The target is a bacterial protein annotated as polyketide cyclase / dehydrase and lipid transport.

Target sequence: MPRMPRPGAVRDRHGLTLPRGERVLAWARAADGSVVAGSRDALHAAEPDGGTLRIAWEQVEAADWDQDTGVLRVSEVGAWGSARPEHAWTFEDTGRLLELVRERVTASVLFQRHVPVAGRRGLRVIARRAPSGAAPVQWVYEYDEGLDPDDPTVRASAAAALAQAREQLGEL

Starting minibinder sequence: QSYNVELEISLVGNTLTFVFRLPGGRVVETIYDVDVDDDDDDDDDEALRREVRRLLRDRLRYIYGRFLR

A model of the two together, with the target as the first chain:
Amino acid sequence: MPRMPRPGAVRDRHGLTLPRGERVLAWARAADGSVVAGSRDALHAAEPDGGTLRIAWEQVEAADWDQDTGVLRVSEVGAWGSARPEHAWTFEDTGRLLELVRERVTASVLFQRHVPVAGRRGLRVIARRAPSGAAPVQWVYEYDEGLDPDDPTVRASAAAALAQAREQLGEL
Amino acid sequence: QSYNVELEISLVGNTLTFVFRLPGGRVVETIYDVDVDDDDDDDDDEALRREVRRLLRDRLRYIYGRFLR
């Protein structure tokens, strides 16, 4: 019987399994034979034994390149209550992969501003690229401790900050 | 240690909002402008529900990693 792929996933010529609508933008082969690739939405890897990895760019906590050893280290934010996953690959030639990783990790935050409301306390307004799907931008309000968005003054300041941030993002 | 995160989800017009209330009282709101596309196609509604579940899963990962570690 022929093998049936899972719905919404496609295997490319490097052995990567990509969700529908994702394409490899850059890739490199690691010393252990793994292929590491980046799409618009995620970092992907395929191990020689068939193991696969996908980390949405938003879930990358840090990416570090050590040019003396040729090691790329990527850490994930991870799941609730779990150790933070770390991954490392050694490359002799990263092609365009390293540039893409730096670009995507730094570009996931499109805009960030802290707006004071009560003394030094306020809220952080963040615009981020969504990982994929129907919503291209996600807006995040992170309120400092002690501020309640149900408070009318806090709500008004948040609304003003959002309006200003959306205007600035449209001008970029 | 308590991991009681309270969550409210709303969709008003094309605005999807997640409100997370964290232990210690900190609040995080995440807001998406989604394309609801109000035709009569039931497949569009199910696709939206899948997308909301996916977005929620991604946000729960973010909240726990950023604030609860």

All the structures and binding effects here are computed rather than measured, so they could be mistaken.

## Variant 1: R61M

We begin in the binder's helix, where R61 only grazes the target's Q59, V77 and G78. We make one replacement, R61M, and the predicted outcome for binding is a decline.

The variant cannot be placed on the target with confidence. Methionine keeps a long side chain but gives up the charge, and such faint original contacts do little to explain the loss. The starting design remains the running best.

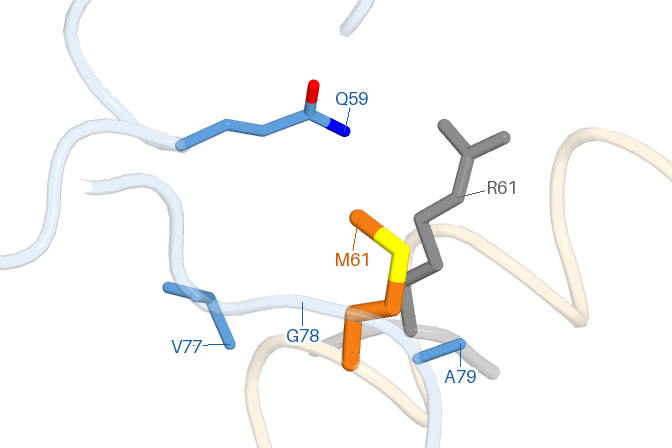
R61M near target Q59, V77, G78 and A79, with the old side chain in gray, the new one in orange and target residues in blue. Only one of the repeated predictions is pictured each time, with dashes for its possible hydrogen bonds; the description keeps to bonds found in a majority of the models.

## Variant 2: V27L and T30Y

Now look at the binder's third strand, which pairs with a target strand. V27 makes a backbone hydrogen bond to target Y143 and rests against Y143 and P149, while T30 brushes target Q138, W139 and V140. With V27L and T30Y together, predicted binding strength seems far lower than for the running best.

No reliable bound arrangement emerges. Both replacements add bulk where the strands meet, so crowding is plausible, but we cannot divide the blame. Neither is kept.

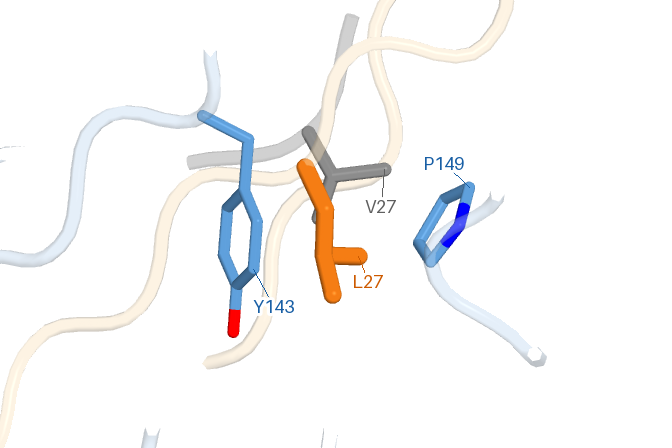
V27L beside target Y143 and P149.

## Variant 3: L60A

Back in the helix, binder L60 has no lasting contact with the target. Adding L60A to the binder should make binding weaker, according to the prediction.

The binder's placement becomes uncertain, with no lost contact to account for it. Perhaps the leucine helps hold the helix against the binder's own sheet, which a small alanine would do poorly. We keep L60.

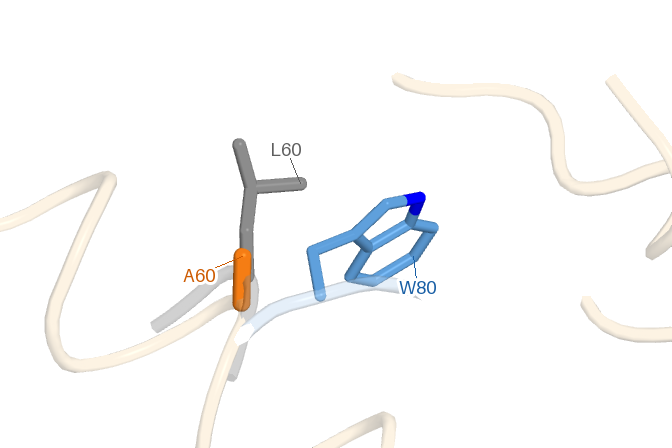
L60A with target W80.

## Variant 4: I31F and R61M

Binder I31, on the third strand, forms a backbone hydrogen bond with target W139 and leans on target Y141. We combine I31F with R61M, at the helix position that grazes target Q59, V77 and G78. The computed outcome for binding is an improvement.

The binder shifts on the target. F31 preserves the backbone bond, and its ring lies against W139, Y141 and L162, a hydrophobic patch well suited to an aromatic side chain. M61 makes no consistent contact. Since R61M alone was unfavorable, phenylalanine is the likelier source of the gain, though the two may interact. Both go forward in the new running best.

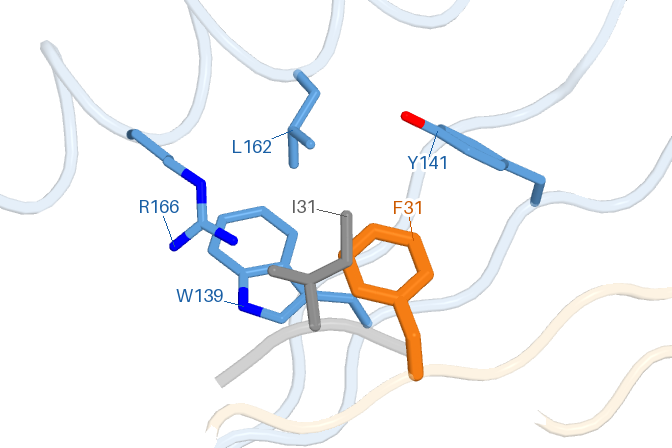
I31F among target W139, Y141, L162 and R166.

## Variant 5: Y32N

One step along the strand, binder Y32 sits against target P136 and Q138 and hydrogen-bonds to Q138. Modelled binding strength for the Y32N variant seems much lower than for the running best.

We get no trustworthy picture of the complex. Asparagine can form hydrogen bonds, but it probably lacks the reach and broad surface that let tyrosine engage both neighbors. Y32 stays.

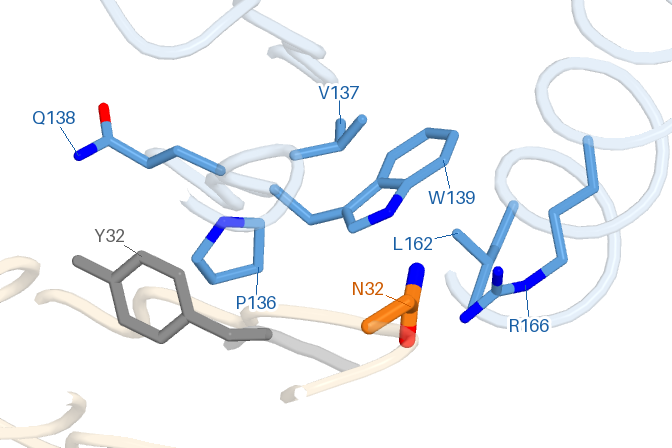
Y32N, laid onto the earlier design's pose, with target P136, V137, Q138, W139, L162 and R166.

## Variant 6: Y32I and R69D

We again replace the tyrosine that touches target P136 and Q138, now with Y32I. Alongside it comes R69D, at the binder's last residue, which has no stable target contact in the running best. Adding this pair is expected to make binding much weaker.

The prediction settles on no clear placement. Isoleucine has neither ring nor hydroxyl, and aspartate reverses the charge at position 69. Either could matter, and both are dropped.

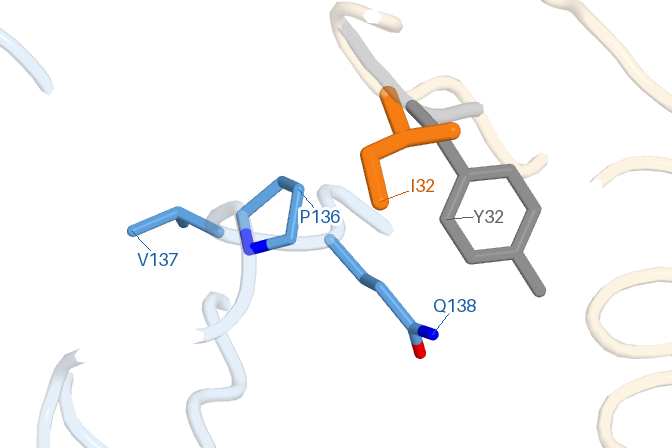
Y32I near target P136, V137 and Q138.

## Variant 7: Y32V

Next, Y32V puts a small hydrophobic residue in place of that same tyrosine beside target P136 and Q138. The predicted outcome for binding is a decline.

Here we can see what changes. V32 still touches P136 but no longer engages Q138, and the binder shifts. Binder T30 and R59 also stop resting on Q138, while T30 picks up target V140 and binder R66 picks up target E142.

All three replacements at position 32 are consistent with a need for tyrosine's ring and hydroxyl, although the contacts do not tell us why valine costs least. The running best is unchanged.

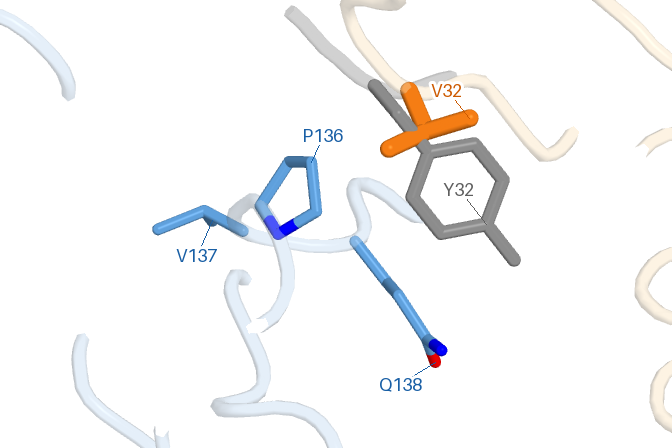
Y32V beside target P136, V137 and Q138.

## Variant 8: I63E

Binder I63 lies in the helix and makes no persistent contact with the target. For the I63E variant, computed binding strength seems far lower than for the running best.

The complex is now poorly defined, and interface contacts offer no explanation. If this isoleucine faces the binder's core, glutamate would bury a charge and could disturb the fold. We retain I63.

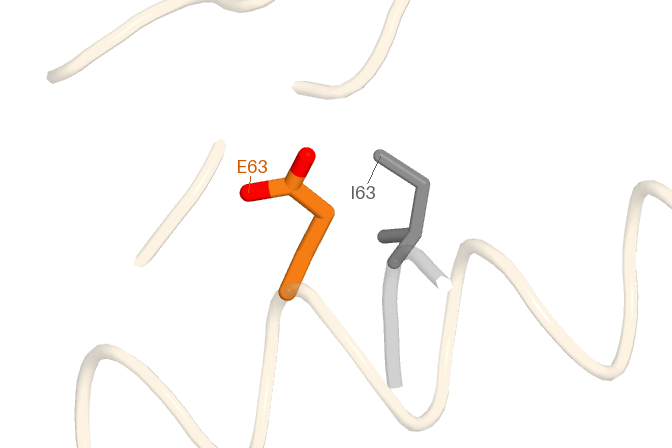
I63E, with no target residue close enough to be drawn.

## Variant 9: V27I

We return to binder V27, with its backbone bond to target Y143 and its side chain against Y143 and P149. Adding V27I should make binding much weaker, the model predicts.

Isoleucine is only one carbon larger and, like valine, suits a strand, yet no dependable bound structure results. Taken with the variant containing leucine here, this suggests a snug site with little spare room. Valine stays.

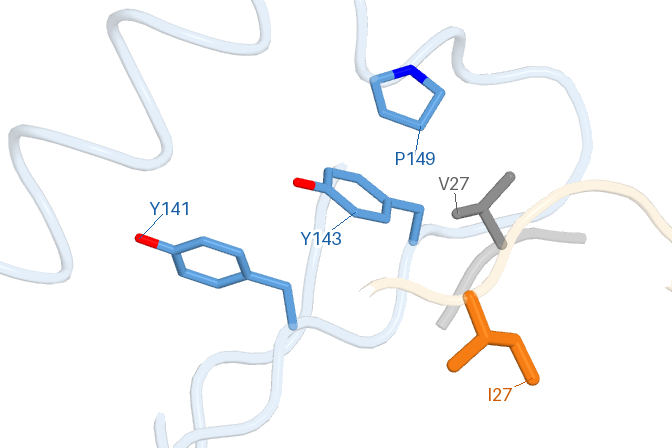
V27I, laid onto the earlier design's pose, near target Y141, Y143 and P149.

## Variant 10: E29K and I63D

Binder E29 pairs through its backbone with target Y141, lies against that residue and hydrogen-bonds to target Y143. We make E29K together with I63D, at the helix position that has no regular target contact. The modelled outcome for binding is a large decline.

The binder finds no convincing position. Lysine cannot accept a hydrogen bond as glutamate does, and it brings positive charge toward target R155, a salt-bridge partner of E29 in the starting design. But an acid at position 63 was already damaging alone, so we cannot single out the lysine. Neither goes forward.

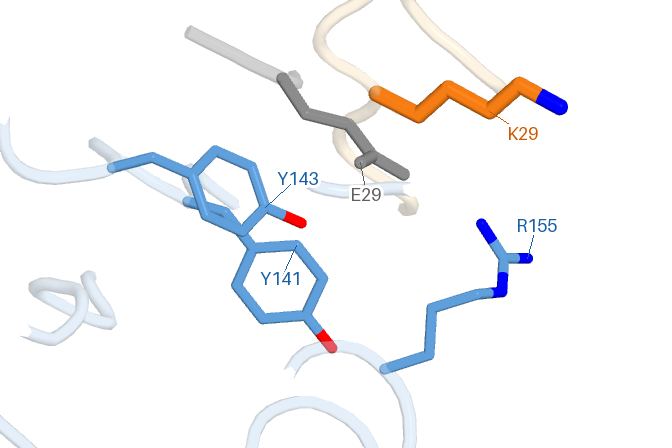
E29K, laid onto the earlier design's pose, with target Y141, Y143 and R155.

## Variant 11: E29D

Now E29D alone changes the binder glutamate that contacts target Y141 and Y143. Predicted binding strength seems far below that of the running best.

Again the placement is unreliable. Aspartate keeps the negative charge, so charge alone is evidently insufficient. Glutamate's extra carbon probably lets it lie along Y141 and still reach Y143, and aspartate is also less comfortable in a strand. We keep E29.

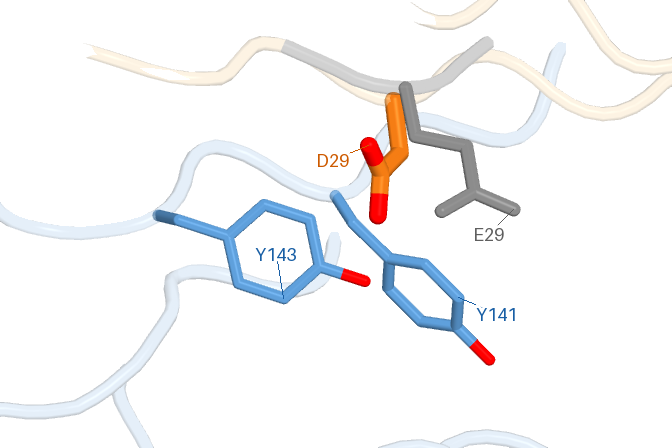
E29D, laid onto the earlier design's pose, beside target Y141 and Y143.

## Variant 12: G24Y

Binder G24 sits in the loop leading into the third strand, in faint contact with target E145. Adding G24Y is predicted to make binding much weaker.

No well-defined complex comes back, and that faint contact hardly explains it. Glycine allows backbone angles that other residues resist, so tyrosine may distort the turn that positions the strand. The glycine stays.

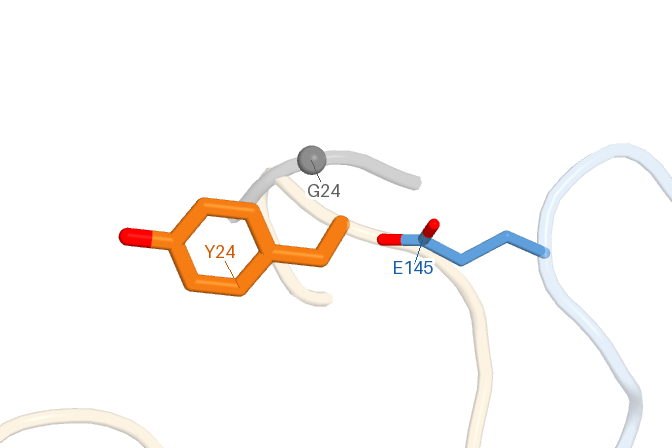
G24Y, laid onto the earlier design's pose, near target E145.

## Variant 13: G65Y

Binder G65 lies late in the helix, without any sustained target contact. We make the replacement G65Y, and the computed outcome for binding is an improvement.

Y65 nestles against target V77, G78 and R84 and hydrogen-bonds to the backbone of target A79 and S82. Elsewhere, binder D58 gains a hydrogen bond to target Q138, and binder L60 meets target W80.

The ring probably fills space that glycine left empty, while its hydroxyl finds polar partners. Removing a flexible glycine may also steady the helix. This variant becomes the running best.

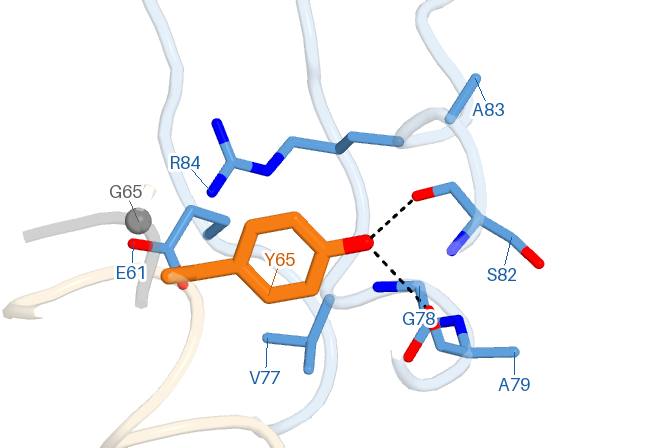
G65Y among target E61, V77, G78, A79, S82, A83 and R84.

## Variant 14: R59A

Binder R59, also in the helix, touches and hydrogen-bonds to target Q138, and it lies close to the positively charged target R128. Modelled binding strength for the R59A variant seems higher than for the running best.

A59 only skims Q138, and binder T30 and D58 lose their contacts with that residue. In exchange, T30 meets target V140, binder L55 meets target P136, and binder Y62 settles against R128. Binder R69 also loses an unfavorable approach to target R84.

Relief from charge repulsion and bulk near R128 likely outweighs the lost hydrogen bonds. We carry R59A forward.

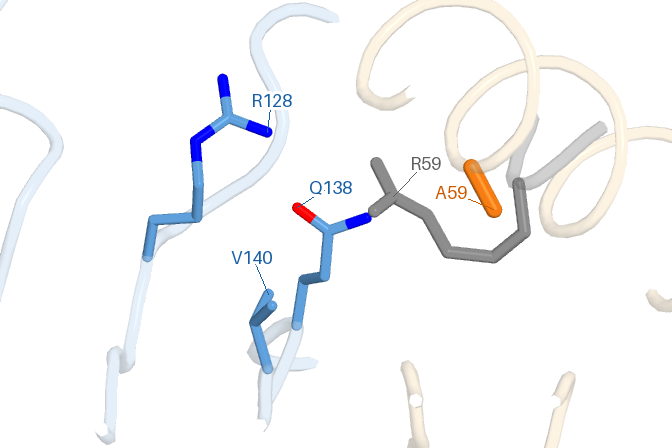
R59A with target R128, Q138 and V140.

## Variant 15: F31I

Binder F31 has a backbone bond to target W139 and side-chain contacts with W139, Y141 and L162. Restoring isoleucine through F31I is expected to make binding weaker.

I31 keeps the backbone bond and the Y141 contact, but its side chain no longer reaches W139 or L162. Binder R26 also loses target E145, and binder Y32 loses target P136. This reversal isolates position 31 and supports the idea that the ring's wider coverage matters. F31 stays.

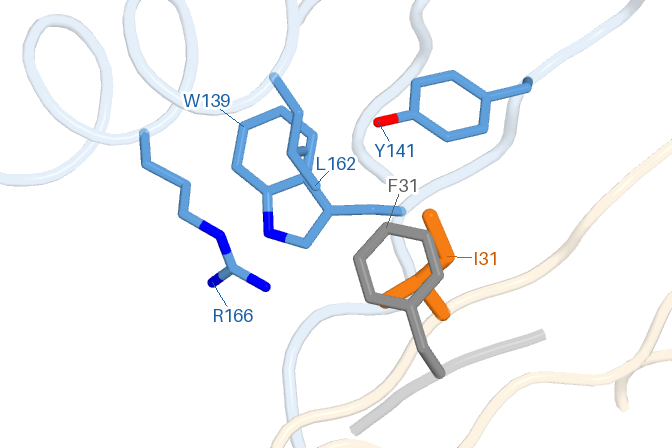
F31I among target W139, Y141, L162 and R166.

## What this target wants

The overall best is variant 14, carrying I31F, R59A, R61M and G65Y. It is predicted to bind far better than the starting design, with a confidently modelled interface.

Final sequence: QSYNVELEISLVGNTLTFVFRLPGGRVVETFYDVDVDDDDDDDDDEALRREVRRLLRDALMYIYYRFLR

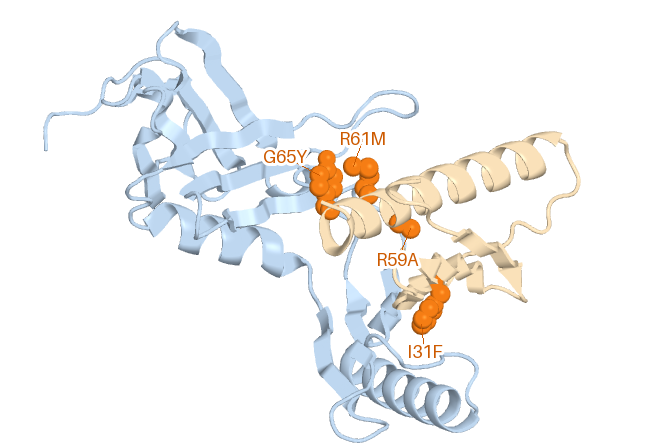
The final complex, with the target in pale blue, the binder in pale orange and side chains that differ from the start as orange spheres.

The predictions favor a binder strand paired through positions 27, 29 and 31 with target Y143, Y141 and W139. They favor compact valine at 27, glutamate's reach at 29, an aromatic ring at 31 and tyrosine at 32 against target P136 and Q138. Binder D33 adds a salt bridge to target R166, though its importance is untested.

On the helix, they favor a small, neutral residue at 59 and tyrosine at 65, which in the final model touches target A62, S75 and R84 and hydrogen-bonds to target E86. Binder Y62, R66 and F67 gather around target E142, and binder R69 forms a salt bridge with E86. M61 has no demonstrated benefit of its own.

The predictions argue against enlarging binder position 27, shortening 29, removing the ring at 31 or 32, or keeping arginine at 59 beside target R128. They also favor preserving the binder's loop glycine at 24 and its hydrophobic residues at 60 and 63, which probably support the shape that the interface depends on.